The starting design was an 89-residue helical minibinder that lay with its first and fourth helices against a largely helical patch of pyrin domain-containing protein 1-like, from the coelacanth Latimeria chalumnae.

Target sequence: MDKPIKHILYNILSELTGSEPKTFKWMLQDLKVKDGYRNILKGELEEADKCDLTDLLISYYPGGYAAEVMKNVLDVINKKDLAAKLNEEVQRGVNTSSTAT

Starting binder sequence: SPAAAAKKIRQVKLTDALMKMAELIEEEGAEGADVEEVEPLVEEFIKYLSPKGRAAMEKALAKEKAKGKINLDKIMDAMVKVFLKFLQQ

Modelled complex:
């Protein structure tokens, strides 16, 4: 089926507390992204809940890039343990296509 | 390295100031805070910046003060831009 990445991103966002979700959104507005991509518009971020934010990340940064963007923001706001958890979960999701099913 | 450790300490301090500003916006709204609430947060943030970053923040704050009211969204936007440039140095 689909969207193990969407579930992973949502769960990581759900671990942000206090002012961390708002600071995360502020970083997304100006974070440097790869050529060919744009920053998410401020108006879309202001009222986004965790589900909306997950959808925006995947929409703006398709493929594996949404997870890389999330990891970069988590790192700059000093949530390195959560950035590592995200990376670990993404690698686990990629590896679920095992030959031993 | 000592230089990398010093940068990490400054990054933590800058991030803390960003989170305090985000909290102020949440509690009071974009235009709900006066100069006495805003200036100490901006000055705490400025302590950890290069001269160029400090000048940019002072200019942004002065621009808002000249309007007669401070838009915290504008201050936060400036803080984030300066912070992201700090990370690139």
């Amino acid at each position: 089926m689909d969207k193990p990445i969407k579930h992973i991103l949502y769960n990581i966002l759900s671990e942000l507390t206090g002012s961390e979700p708002k600071t995360f959104k502020w970083m997304l507005q100006d974070l440097k992204v790869k050529d060919g991509y744009r920053n998410i518009l401020k108006g879309e971020l202001e009222e986004a809940d965790k589900c909306d934010l997950t959808d925006l990340l995947i929409s703006y940064y398709p493929g594996g890039y949404a997870a890389e963007v999330m990891k970069n923001v988590l790192d700059v706001i000093n949530k390195k343990d959560l950035a590592a958890k995200l990376n670990e979960e993404v690698q686990r999701g990629v590896n679920t296509s095992s030959t031993a099913t | 390295s000592p230089a990398a450790a010093a940068k990490k300490i400054r990054q933590v301090k800058l991030t803390d100031a960003l989170m305090k500003m985000a909290e102020l916006i949440e509690e009071e709204g974009a235009e709900g805070a006066d100069v006495e609430e805003v200036e100490p947060l901006v000055e705490e943030f400025i302590k950890y910046l290069s001269p160029k970053g400090r000048a940019a923040m002072e200019k942004a704050l002065a621009k808002e003060k000249a309007k007669g009211k401070i838009n915290l969204d504008k201050i936060m936007d400036a803080m984030v831009k300066v912070f992201l440039k700090f990370l690139q140095q």

All the structures and effects described here were predicted computationally, and none was measured.

On binder helix 1, Gln11 and Thr15 reached the target's Val76, Ile77 and Asn78, while Met19 and Glu26 lay along the target helix running from Ser19 to Thr23. On binder helix 4, Met76, Val80, Phe83, Leu84 and Leu87 covered a hydrophobic surface formed by the target's Trp26, Met27, Leu31 and Val76. The binder's Asp73 made a salt bridge to target Lys42. Each trial was built on the best design so far, which I'll call the baseline.

The first trial grafted Leu18Ile onto helix 1 and left the predicted grip on the target about the same. Leucine had only grazed the target's Thr23 and Met27, whereas isoleucine rested against Met27. One added contact between similar hydrophobic side chains apparently mattered little, and Leu18 stayed.

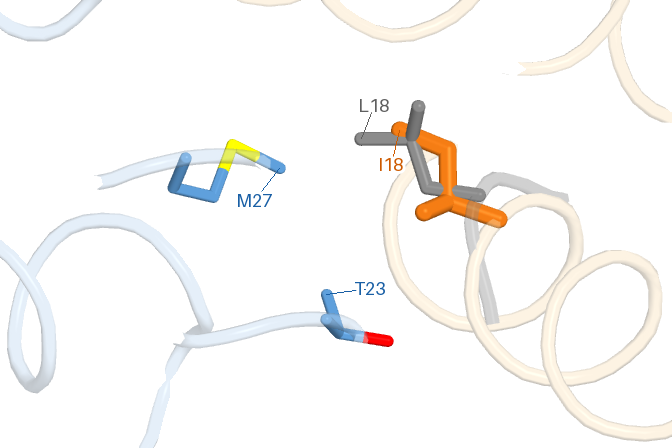
Leu18Ile beside target Thr23 and Met27, with the old side chain in gray, the new one in orange and target residues in blue. The close-ups each come from a single predicted structure, whose polar contacts are dashed; the discussion ignores those that don't recur across predictions.

The second trial combined Lys81His and Phe83Asp on helix 4, which was predicted to make the binder far less potent. Lys81 had leaned on target Asp30 and Phe83 on target Met27 and Val76, but the variant could not be placed with confidence. Putting a carboxylate against a greasy surface is the likelier problem, although the two mutations were not separated. Both were dropped.

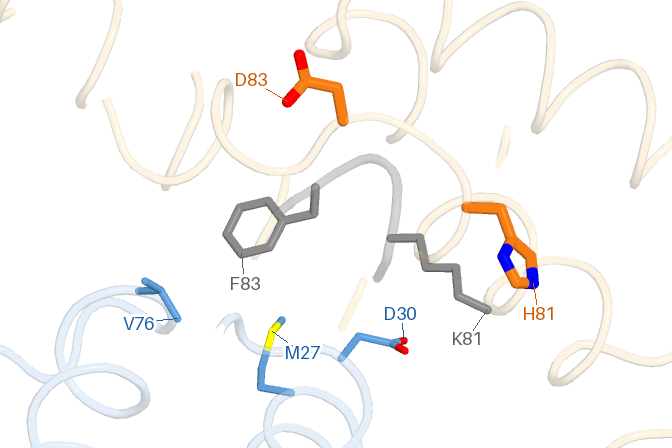
Phe83Asp and Lys81His, laid onto the earlier design's pose, with target Met27, Asp30 and Val76.

Gln11Lys, in trial three, was expected to leave affinity essentially intact. Glutamine had hydrogen bonded to target Asn78 and the backbone of Val76. Lysine instead bonded to the backbone of target Asp75 and lay against Val76, while bringing its positive charge near target Lys80. The gains and losses may have cancelled, and the baseline kept Gln11.

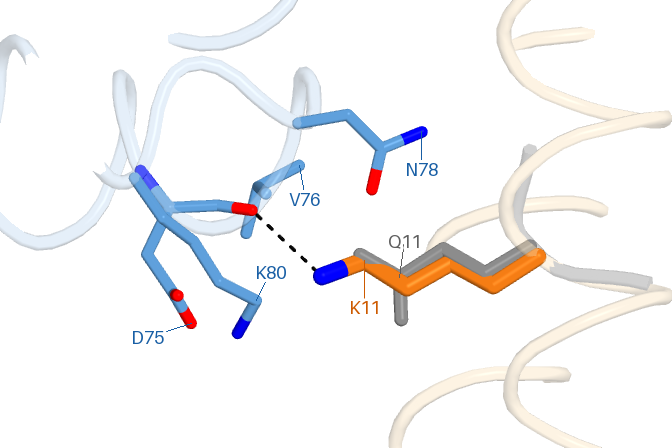
Gln11Lys with target Asp75, Val76, Asn78 and Lys80.

With Phe83Trp in trial four, modelled binding worsened sharply. The phenylalanine had fitted against target Met27 and Val76, and with tryptophan no reliable binding arrangement emerged. Since this was a lone mutation that kept an aromatic side chain, I'd infer that the site had little room for the larger indole. Phe83 remained.

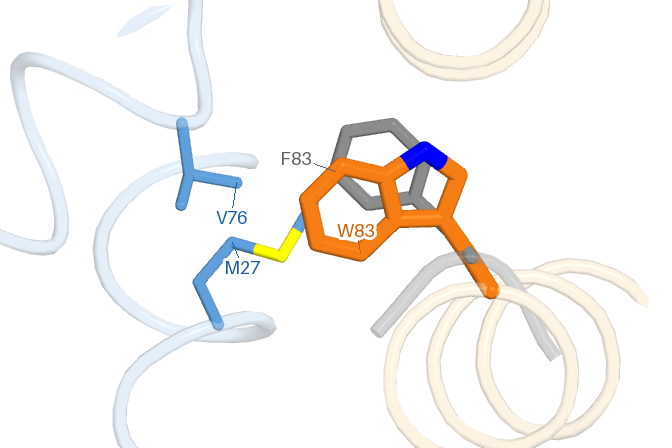
Phe83Trp with target Met27 and Val76.

Trial five added Asp73Glu and Leu87Arg to helix 4, with no real change in the computed grip. Glutamate did everything aspartate had done, touching target Trp26 and pairing with Lys42 while sitting near the like-charged Glu46. Arginine gave up leucine's contact with target Val76, and the binder's Leu18 picked up one with target Met27. The Leu87 contact may therefore have been dispensable, but neither mutation was adopted.

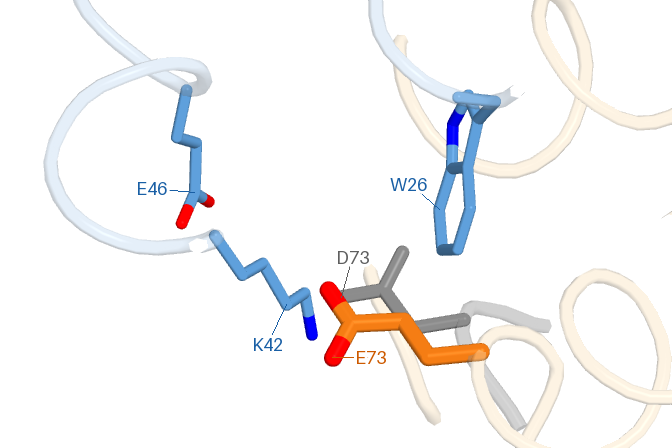
Asp73Glu with target Trp26, Lys42 and Glu46.

Trial six, Met19Tyr on helix 1, gave a binder predicted to be about as potent as the baseline. The residue kept its backbone hydrogen bond to target Ser19 and its contacts with Glu20 and Thr23. It stopped packing against Ser19 but gained a hydrogen bond to the backbone of target Ile77. The position evidently had room for a ring, though this looked like an even trade and was not kept.

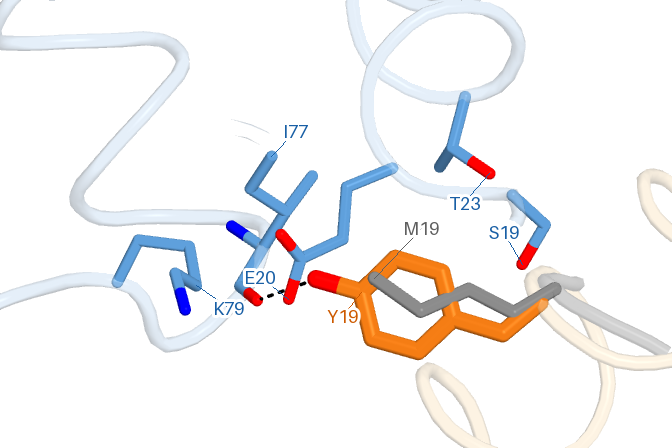
Met19Tyr with target Ser19, Glu20, Thr23, Ile77 and Lys79.

In trial seven, Thr15Val on helix 1 was expected to raise affinity. Threonine had touched target Ile77 and hydrogen bonded to Asn78. Valine, nearly the same shape but with a methyl in place of the hydroxyl, lost that bond and kept the Ile77 contact, and the binder's Met19 now reached Ile77 too. Snug nonpolar packing around that isoleucine seems to have been worth more than the hydrogen bond. This became the new baseline.

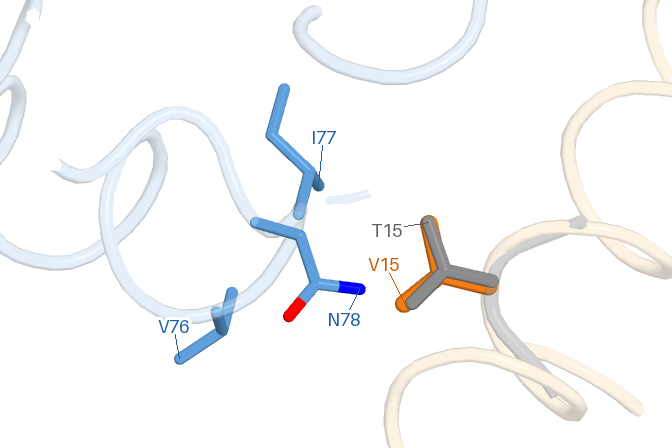
Thr15Val with target Val76, Ile77 and Asn78.

Predicted binding worsened with Asp73Gln in trial eight. Glutamine still lay against target Trp26 but could not form the salt bridge to Lys42. Two unfavorable pairings also disappeared, one between this position and target Glu46 and one between binder Asp77 and target Asp30, yet that did not compensate. Given that the similarly sized glutamate had been tolerated, the negative charge was probably what counted. Asp73 was retained.

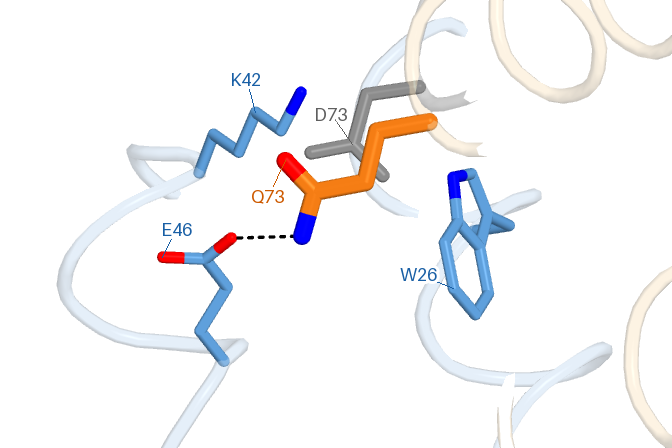
Asp73Gln with target Trp26, Lys42 and Glu46.

Trial nine put Asp77Asn and Val80Tyr into helix 4 and greatly loosened the modelled grip. Asp77 had sat near the like-charged target Asp30, and Val80 had nestled against target Trp26, Met27 and Asp30. The variant had no trustworthy docked position. Neutralizing the aspartate looks mild, so I suspect tyrosine was too bulky for the middle of the interface, but the pair leaves that unproven. Both were discarded.

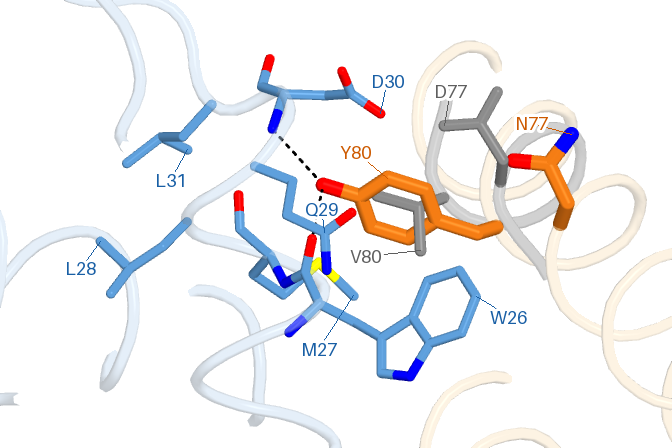
Val80Tyr and Asp77Asn with the target stretch from Trp26 to Leu31.

Val15Ala, in trial ten, rendered the binder much less potent in the prediction. Where valine had pressed on target Ile77, alanine only brushed Val76, Ile77 and Asn78. Other helix 1 contacts went too: Gln11 lost its bond to the target Val76 backbone, Met19 its packing on target Ser19, and Ile25 its contact with target Trp26. A branched side chain here probably helped seat the whole helix, and Val15 stayed.

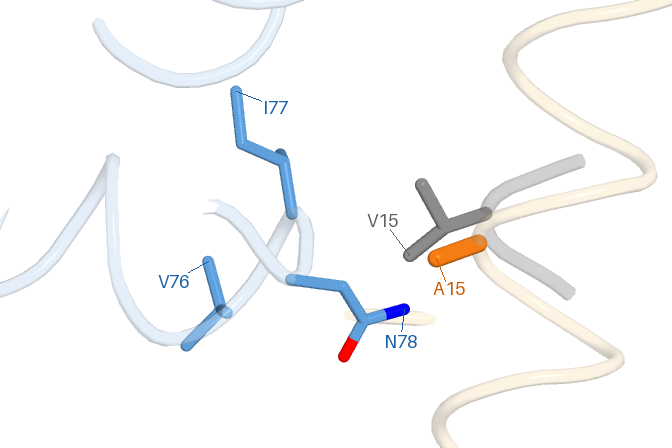
Val15Ala with target Val76, Ile77 and Asn78.

Trial eleven paired Ile25Ala with Gln88Met and was expected to lower affinity. Ile25, on helix 1, had rested on target Trp26, while alanine merely skimmed target Lys22, which the binder's Ala22 now also touched. At the end of helix 4, Gln88 had hardly reached target Lys32 and methionine made no lasting contact. Uncovering the tryptophan is the more plausible cost, though it was not tested alone. The baseline stood.

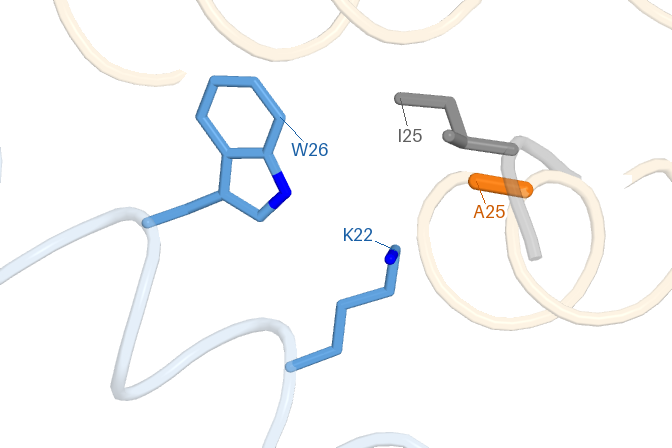
Ile25Ala with target Lys22 and Trp26.

Computed binding held about level with Val12Gln in trial twelve. This helix 1 valine had scarcely reached target Asn78, whereas glutamine lay against it and formed a hydrogen bond, as two amides readily can. Meanwhile the binder's Val80 lost contact with target Asp30. The extra bond brought no net benefit, so the mutation was left out.

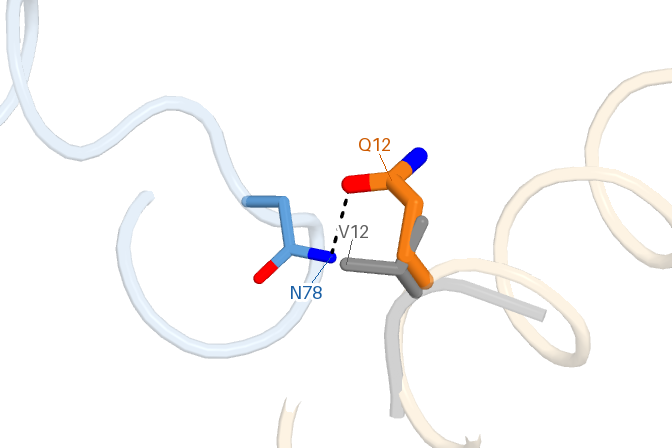
Val12Gln with target Asn78.

Trial thirteen introduced Glu26Tyr on helix 1, which weakened the predicted grip. Glutamate had lain along target Lys22, a suitable neighbor for an acid, but tyrosine settled on target Gly18 and Ser19 instead. The binder's Met19 lost both its hydrogen bond and its packing with Ser19, and Gln11 lost its bond to the target Val76 backbone. The ring may have nudged the helix out of place, and it was not kept.

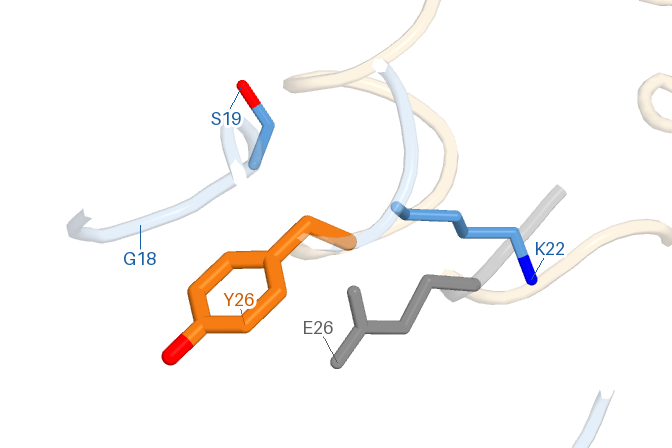
Glu26Tyr with target Gly18, Ser19 and Lys22.

Ala5Lys and Met19His, together on helix 1 in trial fourteen, were predicted to make the binder more potent. Position 5 had no steady contact with the target before or after. Histidine kept methionine's packing on target Ser19, Glu20 and Thr23 and hydrogen bonded to both Ser19 and Thr23, where methionine had offered only a backbone bond to Ser19. Its contact with target Ile77 was lost, as was that of binder Val80 with target Trp26. An imidazole suits two hydroxyl side chains, which makes histidine the likelier contributor, but the lysine cannot be ruled out. Both entered the baseline.

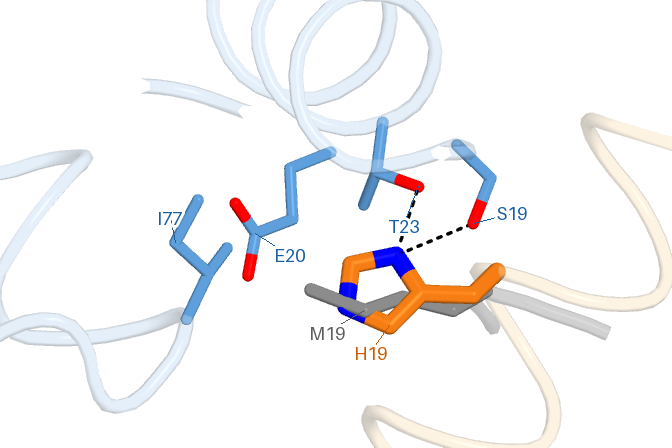
Met19His with target Ser19, Glu20, Thr23 and Ile77.

Trial fifteen combined Ser50Gly, in a binder loop, with Met57Ile, on helix 3, and was expected to leave affinity about where it was. Neither position engaged the target with either side chain, which fits the lack of effect. Neither mutation was carried forward.

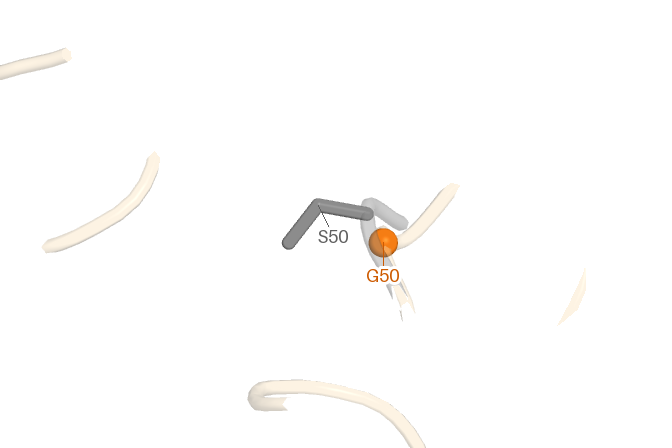
Ser50Gly, with no target residue near enough to draw.

Modelled binding also held with Ala60Gln in trial sixteen. This helix 3 position lay away from the interface, and even the longer glutamine found no steady partner on the target. The baseline was unchanged.

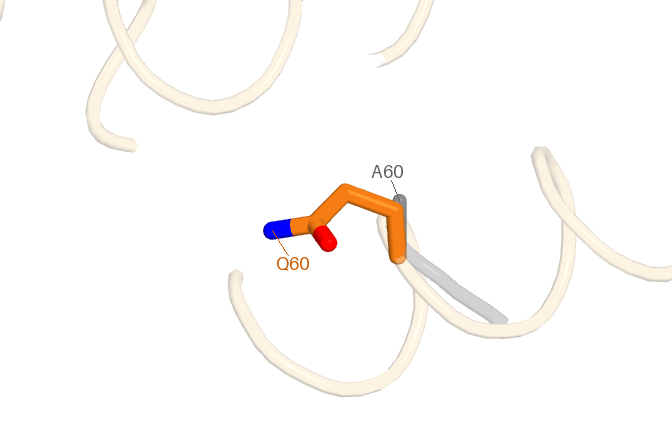
Ala60Gln, with no target residue close by to show.

Grafting on Val15Phe and Lys81Ala in trial seventeen loosened the predicted grip considerably. Phenylalanine spread across target Thr23, Ile77 and Asn78, while alanine all but lost Lys81's contact with target Asp30. New contacts appeared, from binder Leu18 to target Met27 and from binder Asp77 and Val80 to target Trp26. However, Gln11 lost both its hydrogen bonds and His19 came off target Glu20. The ring may have crowded its neighbors, though removing a lysine beside an acid could also have hurt. Both mutations were rejected.

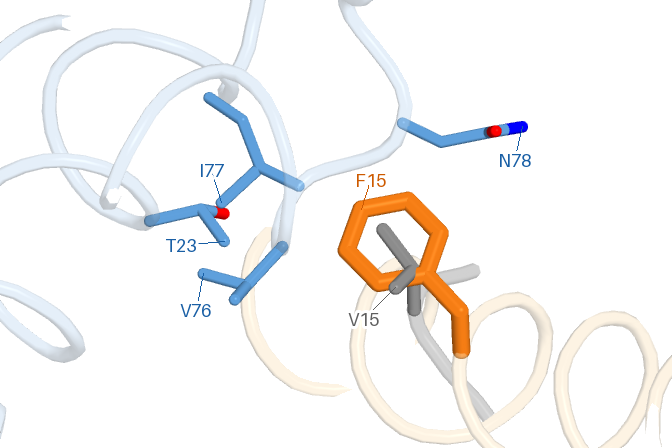
Val15Phe with target Thr23, Val76, Ile77 and Asn78.

Trial eighteen tested Ser50Gly alone and left the binder about equally potent in the prediction. As before, neither serine nor glycine in this loop made a steady contact with the target, and Ser50 stayed.

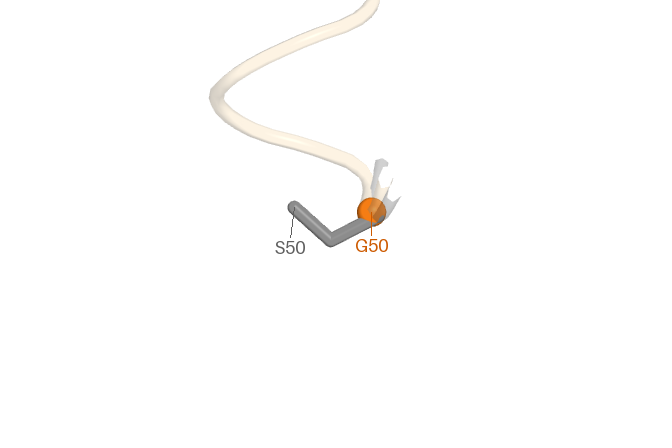
Ser50Gly on its own, with no target residue within drawing range.

The best design overall was the one from trial fourteen, carrying Ala5Lys, Thr15Val and Met19His. It was predicted to bind far better than the starting design, with a confidently modelled interface.

Final binder sequence: SPAAKAKKIRQVKLVDALHKMAELIEEEGAEGADVEEVEPLVEEFIKYLSPKGRAAMEKALAKEKAKGKINLDKIMDAMVKVFLKFLQQ

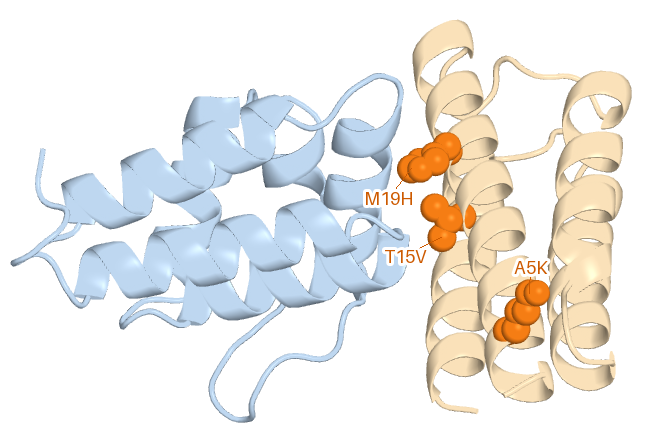
The final complex, with the target in pale blue, the binder in pale orange and the side chains that differ from the start as orange spheres.

For this target, the predictions favor a closely fitted interface carried by binder helices 1 and 4. On helix 1, position 15 did best with a compact, branched, nonpolar side chain against target Ile77: valine beat threonine, alanine fared far worse, and so did the variant containing phenylalanine. Position 19 tolerated methionine or tyrosine, but the best design had histidine bonding to target Ser19 and Thr23. Around these, the favored arrangement had Gln11 bonded to target Val76 and Asn78, Ile25 on target Trp26, and Glu23 and Glu26 beside target Lys22, with Glu23 forming a salt bridge.

On helix 4, the predictions favor an acid at position 73 for target Lys42, and hydrophobic Met76, Val80, Phe83 and Leu84 over the target's Trp26, Met27, Leu31 and Val76. They argue against tryptophan at 83 and tyrosine at 26 and, less certainly because the mutations came in pairs, against a charge at 83, a large ring at 80 or alanine at 25. Extra contacts from positions 12 and 18, and mutations in the loop at 50 or on helix 3, offered no predicted gain.